# Minibinder design against a Tetrahymena stanniocalcin family protein

The starting design was a 68-residue, three-helix minibinder set against a largely hydrophobic, helical surface of a stanniocalcin family protein from Tetrahymena thermophila.

Target sequence: MRIQNTLLIIFALSGLALCFDSQYCLNEGLSNKDCGWYTNCLENAYSCGSDGYPVGYGFKYCSRFVEKYNNFSAPAKKWIDGTLSCLKTSLKDTLVNKSKYTCDNVKKIAFDSHPKCYVENGFCELFTKADIQEIYSTILSLTSVYQFMDFLSLQSIKQVTVVAYECLQSKL

Starting binder: MSKEELKELAELLKEMIEAFDEFEENGDPDFDDAFRFLMGGGGGDTEEAFQEFILMFLKMFLELAKDK

Folding the sequences together gives this model.
Amino acid sequence: MRIQNTLLIIFALSGLALCFDSQYCLNEGLSNKDCGWYTNCLENAYSCGSDGYPVGYGFKYCSRFVEKYNNFSAPAKKWIDGTLSCLKTSLKDTLVNKSKYTCDNVKKIAFDSHPKCYVENGFCELFTKADIQEIYSTILSLTSVYQFMDFLSLQSIKQVTVVAYECLQSKL
Amino acid sequence: MSKEELKELAELLKEMIEAFDEFEENGDPDFDDAFRFLMGGGGGDTEEAFQEFILMFLKMFLELAKDK
Repeated sequence: MRIQNTLLIIFALSGLALCFDSQYCLNEGLSNKDCGWYTNCLENAYSCGSDGYPVGYGFKYCSRFVEKYNNFSAPAKKWIDGTLSCLKTSLKDTLVNKSKYTCDNVKKIAFDSHPKCYVENGFCELFTKADIQEIYSTILSLTSVYQFMDFLSLQSIKQVTVVAYECLQSKL
Repeated sequence: MSKEELKELAELLKEMIEAFDEFEENGDPDFDDAFRFLMGGGGGDTEEAFQEFILMFLKMFLELAKDK
């Protein structure tokens, strides 16, 4: 009886802890600037490794944007806030339906969501509704986040190209 | 850039996206090395190639901003 009651308490605490982590990962963690979401939620669920999307891309760039946040203009800060939330939210289903996806699927879903999240949150307007000094400032701030070695992949170059195309098409 | 040059750039970007989709479909990982080589002219200047790639978009955005 007492061993059985101890096991029930352990299971209840384990269930509460799992519910607590799941509640954060599927709700508050999606809408804030906590880059730990990529490690504590996404990588914890998938174990894709240091070269996988959660650590090698999601955590890496989220952390760089948060670290450099104060270098950005007010419109660019608004874009960062919306985009970081949008990118995490685009991966919500991969946590809800973990068994449906692989690490490769997570990476593809994440990369495919980048152009939409960027443009939806005002990326194009950082350039098309700005003077030359504002554009220059934005470029400098972005180059403080992105390292040139990070663009040595087909998917990264595709993302930049798709964003540029969508911004250009919206003005033509 | 003129409006006609912007339309030509849009067609170039569309062709690049289609090429990326084709490579992705075929699972060709060598594209990254080929891109770096073509843009930088070899192993020592990938940063310069990236700067040229970004400069193309800067020129595009500056032209688009002229109607501001």

Binder helix 1 ran along the target from Leu172 to Leu154, with its Asp21 and Glu24 forming salt bridges to target Lys158. Helix 2 reached target Leu154 and Ile157, while helix 3 stretched from target Phe148 past Val160 to Phe127 and Thr128. All structures here were modeled, and every binding outcome is a prediction rather than a measurement.

## L13F and F20A

The first design combined L13F with F20A and ranked worse than the start. Binder Phe13 kept the leucine's contacts and added target Leu168, but Ala20 lost target Ile157 and Thr161. Alanine may have left a hollow, although neither mutation was tested alone.

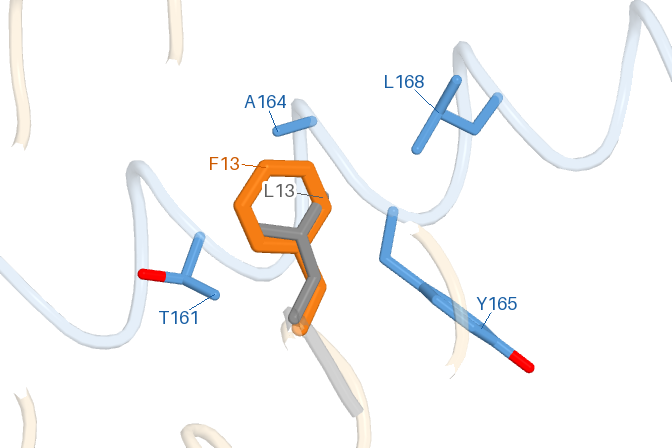
L13F near target Thr161, Ala164, Tyr165 and Leu168, with the old side chain gray, the new one orange and target residues blue. Each close-up shows one of several predicted models, with close polar atoms joined by dashes; a bond that most other predictions lack is treated as absent in the text.

## F61Q

With F61Q, the binder ranked far worse. Its Phe61 had rested against target Phe127 and Cys167, and the glutamine variant could not be placed reliably. A polar amide probably suits that oily patch poorly.

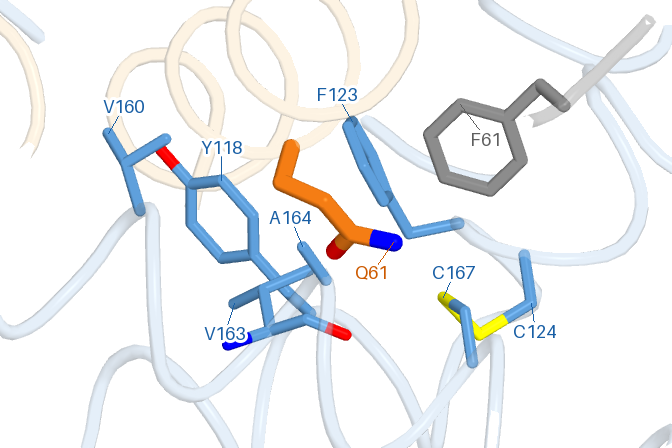
F61Q overlaid on the earlier pose, near target Phe123, Cys124, Val160 and Cys167.

## F50D

F50D also ranked far worse. In helix 3, Phe50 had met the rings of target Phe148 and Phe151; with aspartate, the binder's position became uncertain. Putting a charge against aromatic rings likely costs hydration while returning little packing.

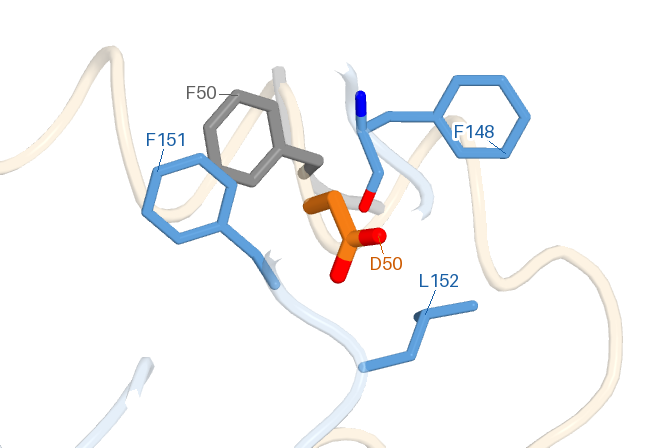
F50D overlaid on the earlier pose, beside target Phe148, Phe151 and Leu152.

## F61G

The F61G design ranked worse. Glycine removed the ring that had met target Phe127 and Cys167, and again no dependable arrangement emerged. Both substitutions here suggest a need for hydrophobic bulk, though they do not explain why glycine suffered less than glutamine.

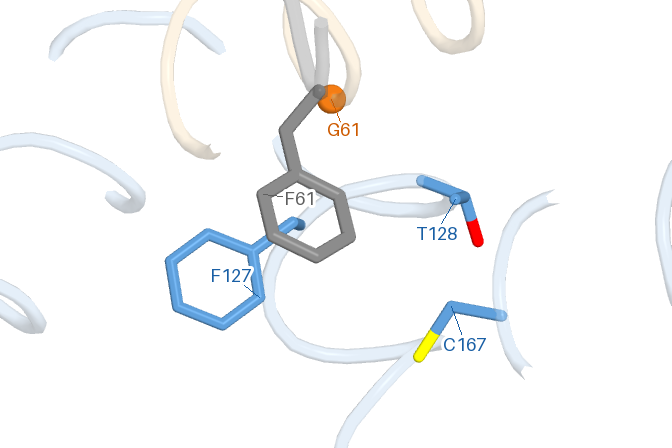
F61G with target Phe127, Thr128 and Cys167.

## L64K

L64K ranked far worse than the start. Binder Leu64 had nestled among target Thr128, Leu168 and Lys171, whereas the mutant complex was too uncertain to interpret. Lysine would plausibly crowd a positive charge into a partly hydrophobic site beside Lys171.

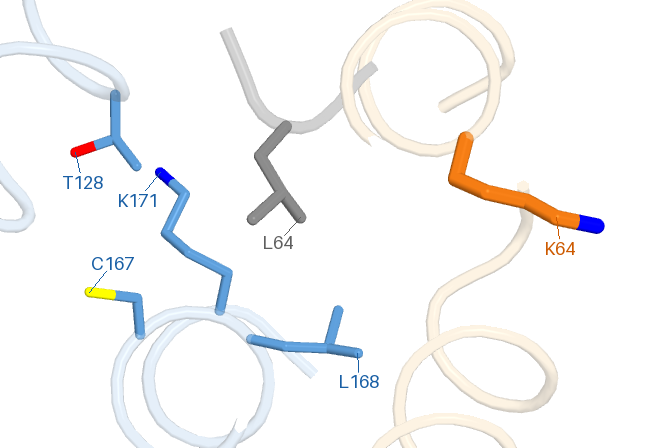
L64K overlaid on the earlier pose, among target Thr128, Cys167, Leu168 and Lys171.

## A10K and F53Y

Together, A10K and F53Y ranked better and became the working design. Binder Ala10 had touched only target Leu168; the long lysine also reached Tyr165, Gln169 and Leu172. Binder Tyr53 preserved the ring's contacts with target Ile157 and Val160 and added hydrogen bonds to Thr161 and to the backbone at Ile157 and Thr161. Binder Pro29 also met target Leu154. Either mutation, or both, could explain the gain.

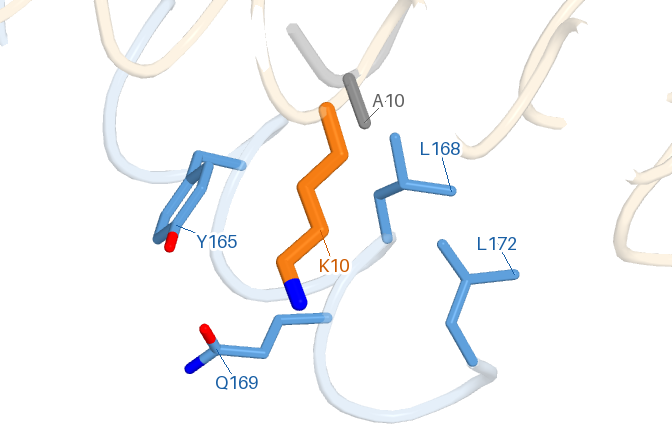
A10K alongside target Tyr165, Leu168, Gln169 and Leu172.

## F20L

Adding F20L produced a design that ranked far better, and it was carried forward as the working design. Binder Leu20 retained target Leu154, Ile157 and Lys158 but gave up Thr161. The contacts alone do not explain the gain. Leucine may fit more comfortably near the residues engaged by binder Tyr53, while still reaching Ile157, which alanine had not.

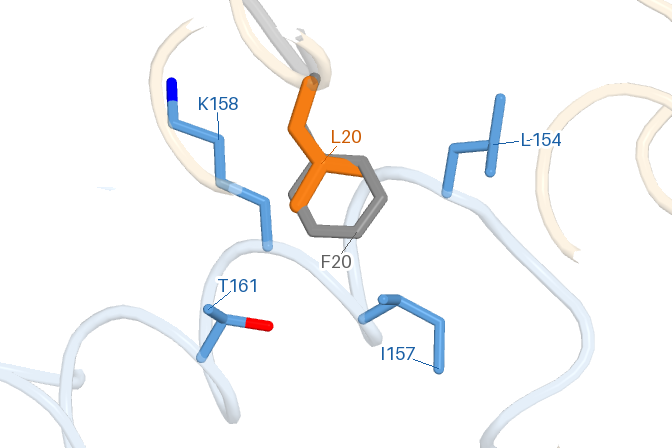
F20L among target Leu154, Ile157, Lys158 and Thr161.

## M16Q and P29D

The pairing of M16Q and P29D ranked far worse than the working design. Binder Gln16 only grazed target Thr161, where methionine had made firm contact, and Asp29 lost the proline's hold on target Leu154. Binder Tyr53 also lost its backbone hydrogen bonds and its contact with target Val160, suggesting that one or both polar replacements disturbed the wider fit.

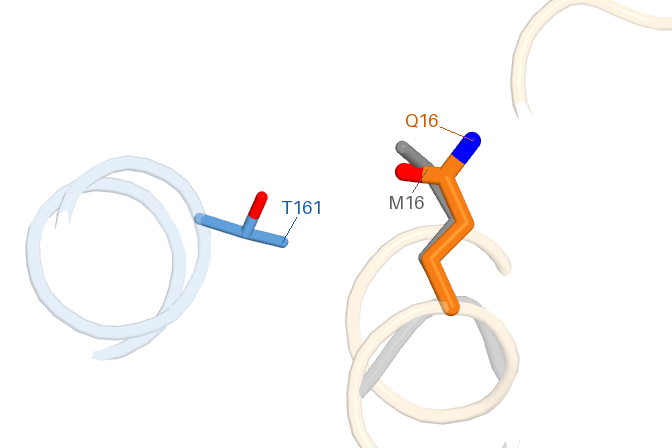
M16Q beside target Thr161.

## L13N and A65S

A design carrying L13N and A65S ranked worse. Binder Asn13 traded target Ala164 for Thr161 and kept Tyr165, while Ser65 stayed against target Thr128 as alanine had. Lost hydrophobic packing at position 13 is a plausible cause, but the serine may have contributed.

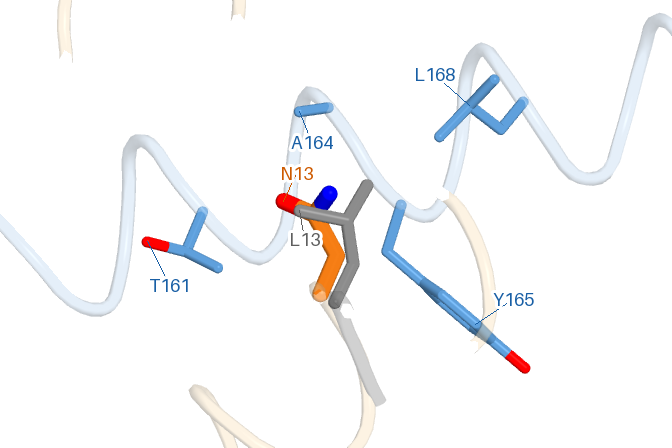
L13N near target Thr161, Ala164, Tyr165 and Leu168.

## F31P

On its own, F31P ranked far worse. Binder Phe31 had spanned target Leu152, Ser153, Leu154 and Ile157, of which proline reached only Ser153. Binder Tyr53 lost its backbone hydrogen bonds and its packing against Ile157. The phenylalanine may therefore both cover this patch and support neighboring contacts, and proline could also have distorted helix 2.

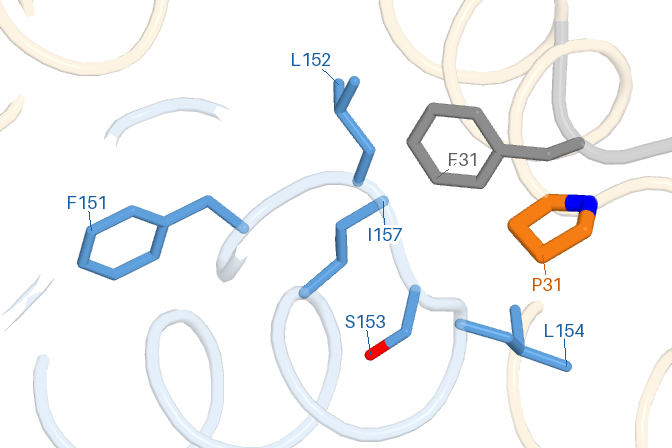
F31P beside target Phe151, Leu152, Ser153, Leu154 and Ile157.

## T46V

T46V left the ranking about level, so the working design stood. Neither side chain at this helix 3 position consistently reached the target. Binder Lys14 picked up target Tyr165, but that contact also appeared in lower-ranked designs and seemed to matter little.

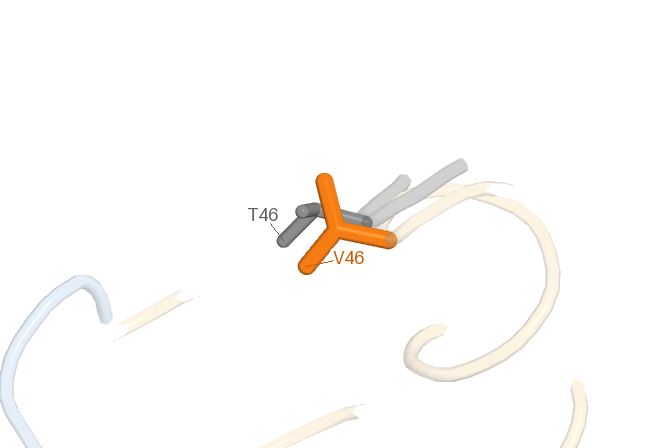
T46V, with no target residue close enough to draw.

## K3L

The ranking was essentially unchanged by K3L, which was not kept. Binder Lys3 had no lasting contact with the target, and leucine merely brushed target Leu172. Such a glancing encounter probably buried too little surface to help.

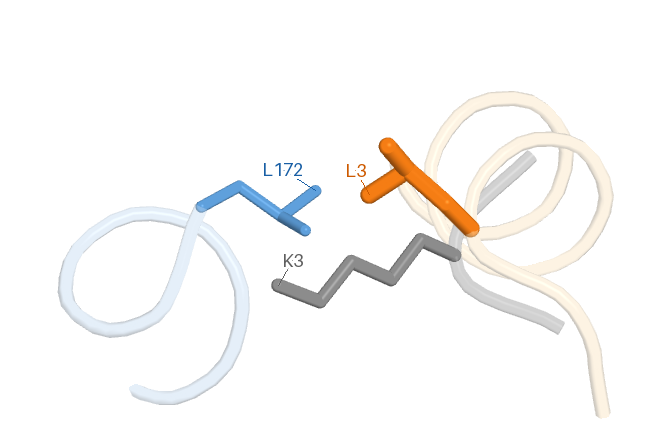
K3L near target Leu172.

## F35G

F35G ranked far worse. Glycine abandoned the ring's contact with target Ile157, and that residue also lost its packing against binder Phe31 and its backbone hydrogen bond to binder Tyr53. Binder Glu24 came close to the similarly charged target Asp112. Phe35 apparently helped organize the cluster around Ile157, and flexible glycine may have loosened helix 2 as well.

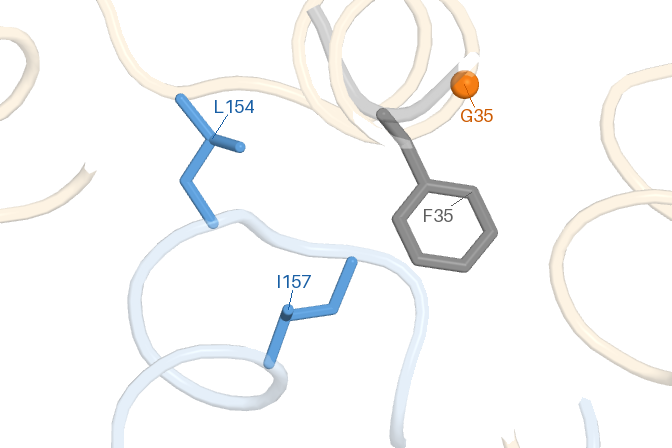
F35G with target Leu154 and Ile157.

## I17R and F31W

Combining I17R with F31W gave a design that ranked far worse. Binder Ile17 had lain against target Thr161, Val162 and Tyr165, and Phe31 across the Leu152–Ile157 patch. No trustworthy placement was obtained for the mutant. A buried arginine or an oversized tryptophan could each be responsible.

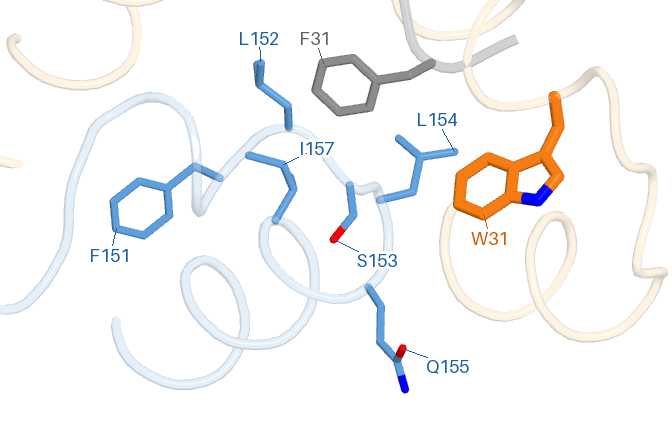
F31W overlaid on the earlier pose, near target Phe151, Leu152, Leu154 and Ile157.

## F57I

F57I ranked about the same and was not adopted. Isoleucine only skimmed target Val160 and Ala164, which binder Phe57 had contacted fully, and binder Ala65 lost target Thr128. A smaller hydrophobic side chain thus seemed sufficient here.

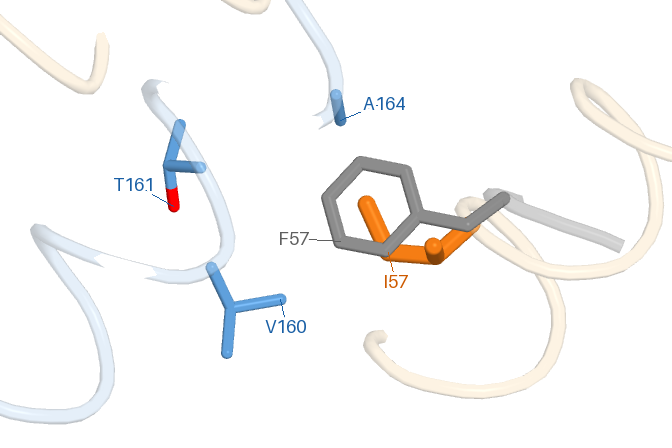
F57I facing target Val160, Thr161 and Ala164.

## D21E and F31H

With D21E and F31H, the design ranked far worse. Binder Glu21 preserved the salt bridge to target Lys158 and also lay against it. The smaller, more polar His31 lost target Ile157, while binder Tyr53 lost Val160 and its hydrogen bond to the Ile157 backbone. This pattern points toward the histidine without isolating it.

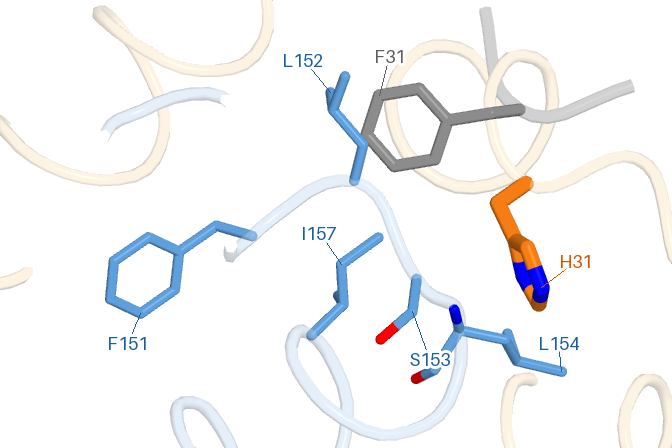
F31H beside target Phe151, Leu152, Ser153, Leu154 and Ile157.

## F31L and A65S

F31L paired with A65S likewise ranked far worse. Binder Leu31 retained only target Leu154, and Ser65 exchanged alanine's firm contact with target Thr128 for faint ones around it. The backbone hydrogen bonds of binder Tyr53 disappeared again. Hydrophobicity alone may not replace the reach of Phe31, though the serine's share is unknown.

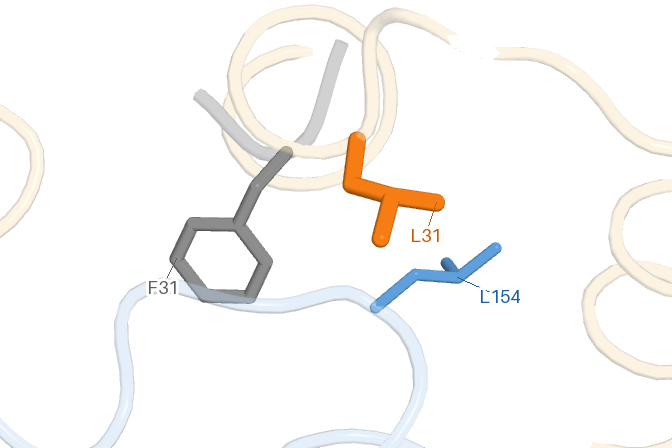
F31L beside target Leu154, with the old binder overlaid on the new pose.

## K10V and A34T

The K10V and A34T design ranked far worse. Binder Val10 touched the same target residues as lysine, and Thr34, like alanine, met target Leu154. Elsewhere, binder Phe23 lost Leu154 and Tyr53 lost its backbone hydrogen bonds. The mutated residues' own contacts do not explain the drop; both new side chains are beta-branched and may have strained their helices.

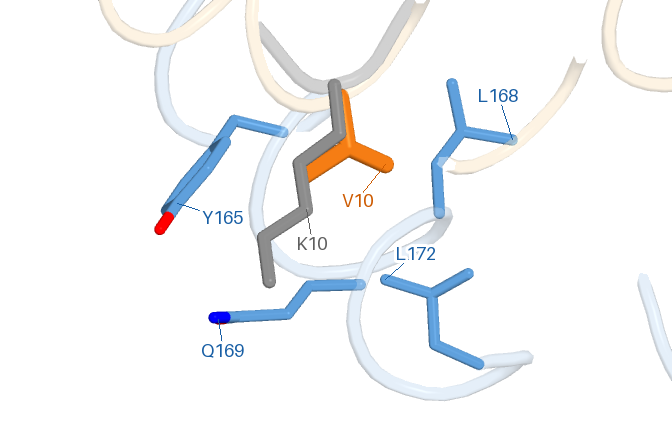
K10V alongside target Tyr165, Leu168, Gln169 and Leu172.

## A10K, F20L and F53Y together

The best design overall carried A10K, F20L and F53Y. It ranked far better than the start, and its interface was predicted with confidence.

Final binder: MSKEELKELKELLKEMIEALDEFEENGDPDFDDAFRFLMGGGGGDTEEAFQEYILMFLKMFLELAKDK

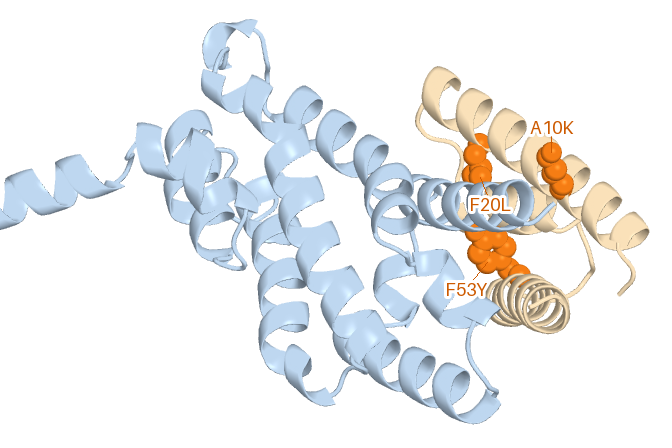
The final complex, with the target pale blue, the binder pale orange and side chains that differ from the start as orange spheres.

## What this target wants

The predictions favor a continuous hydrophobic face built around target Leu154 and Ile157. That means a medium-sized leucine at binder position 20 and phenylalanines at 31 and 35. Along helix 3, they favor keeping Phe50 against target Phe148 and Phe151, Phe61 against Phe127 and Cys167, and Leu64 against Leu168. Position 57 tolerated isoleucine, while mutations at peripheral positions 3 and 46 offered nothing.

Polar groups appear useful where they find partners. Binder Tyr53 and the long Lys10 were favored as a pair, and loss of the tyrosine's hydrogen bond to the target Ile157 backbone repeatedly accompanied large drops. Acidic residues at binder positions 21 and 24 complemented target Lys158, although their contribution was never isolated.

The models argue against charged or polar replacements on the hydrophobic face, and against glycine or proline in place of its aromatic rings. Less certainly, because the evidence came from paired mutations, they favor retaining binder Leu13, Met16, Ile17, Pro29 and Ala34.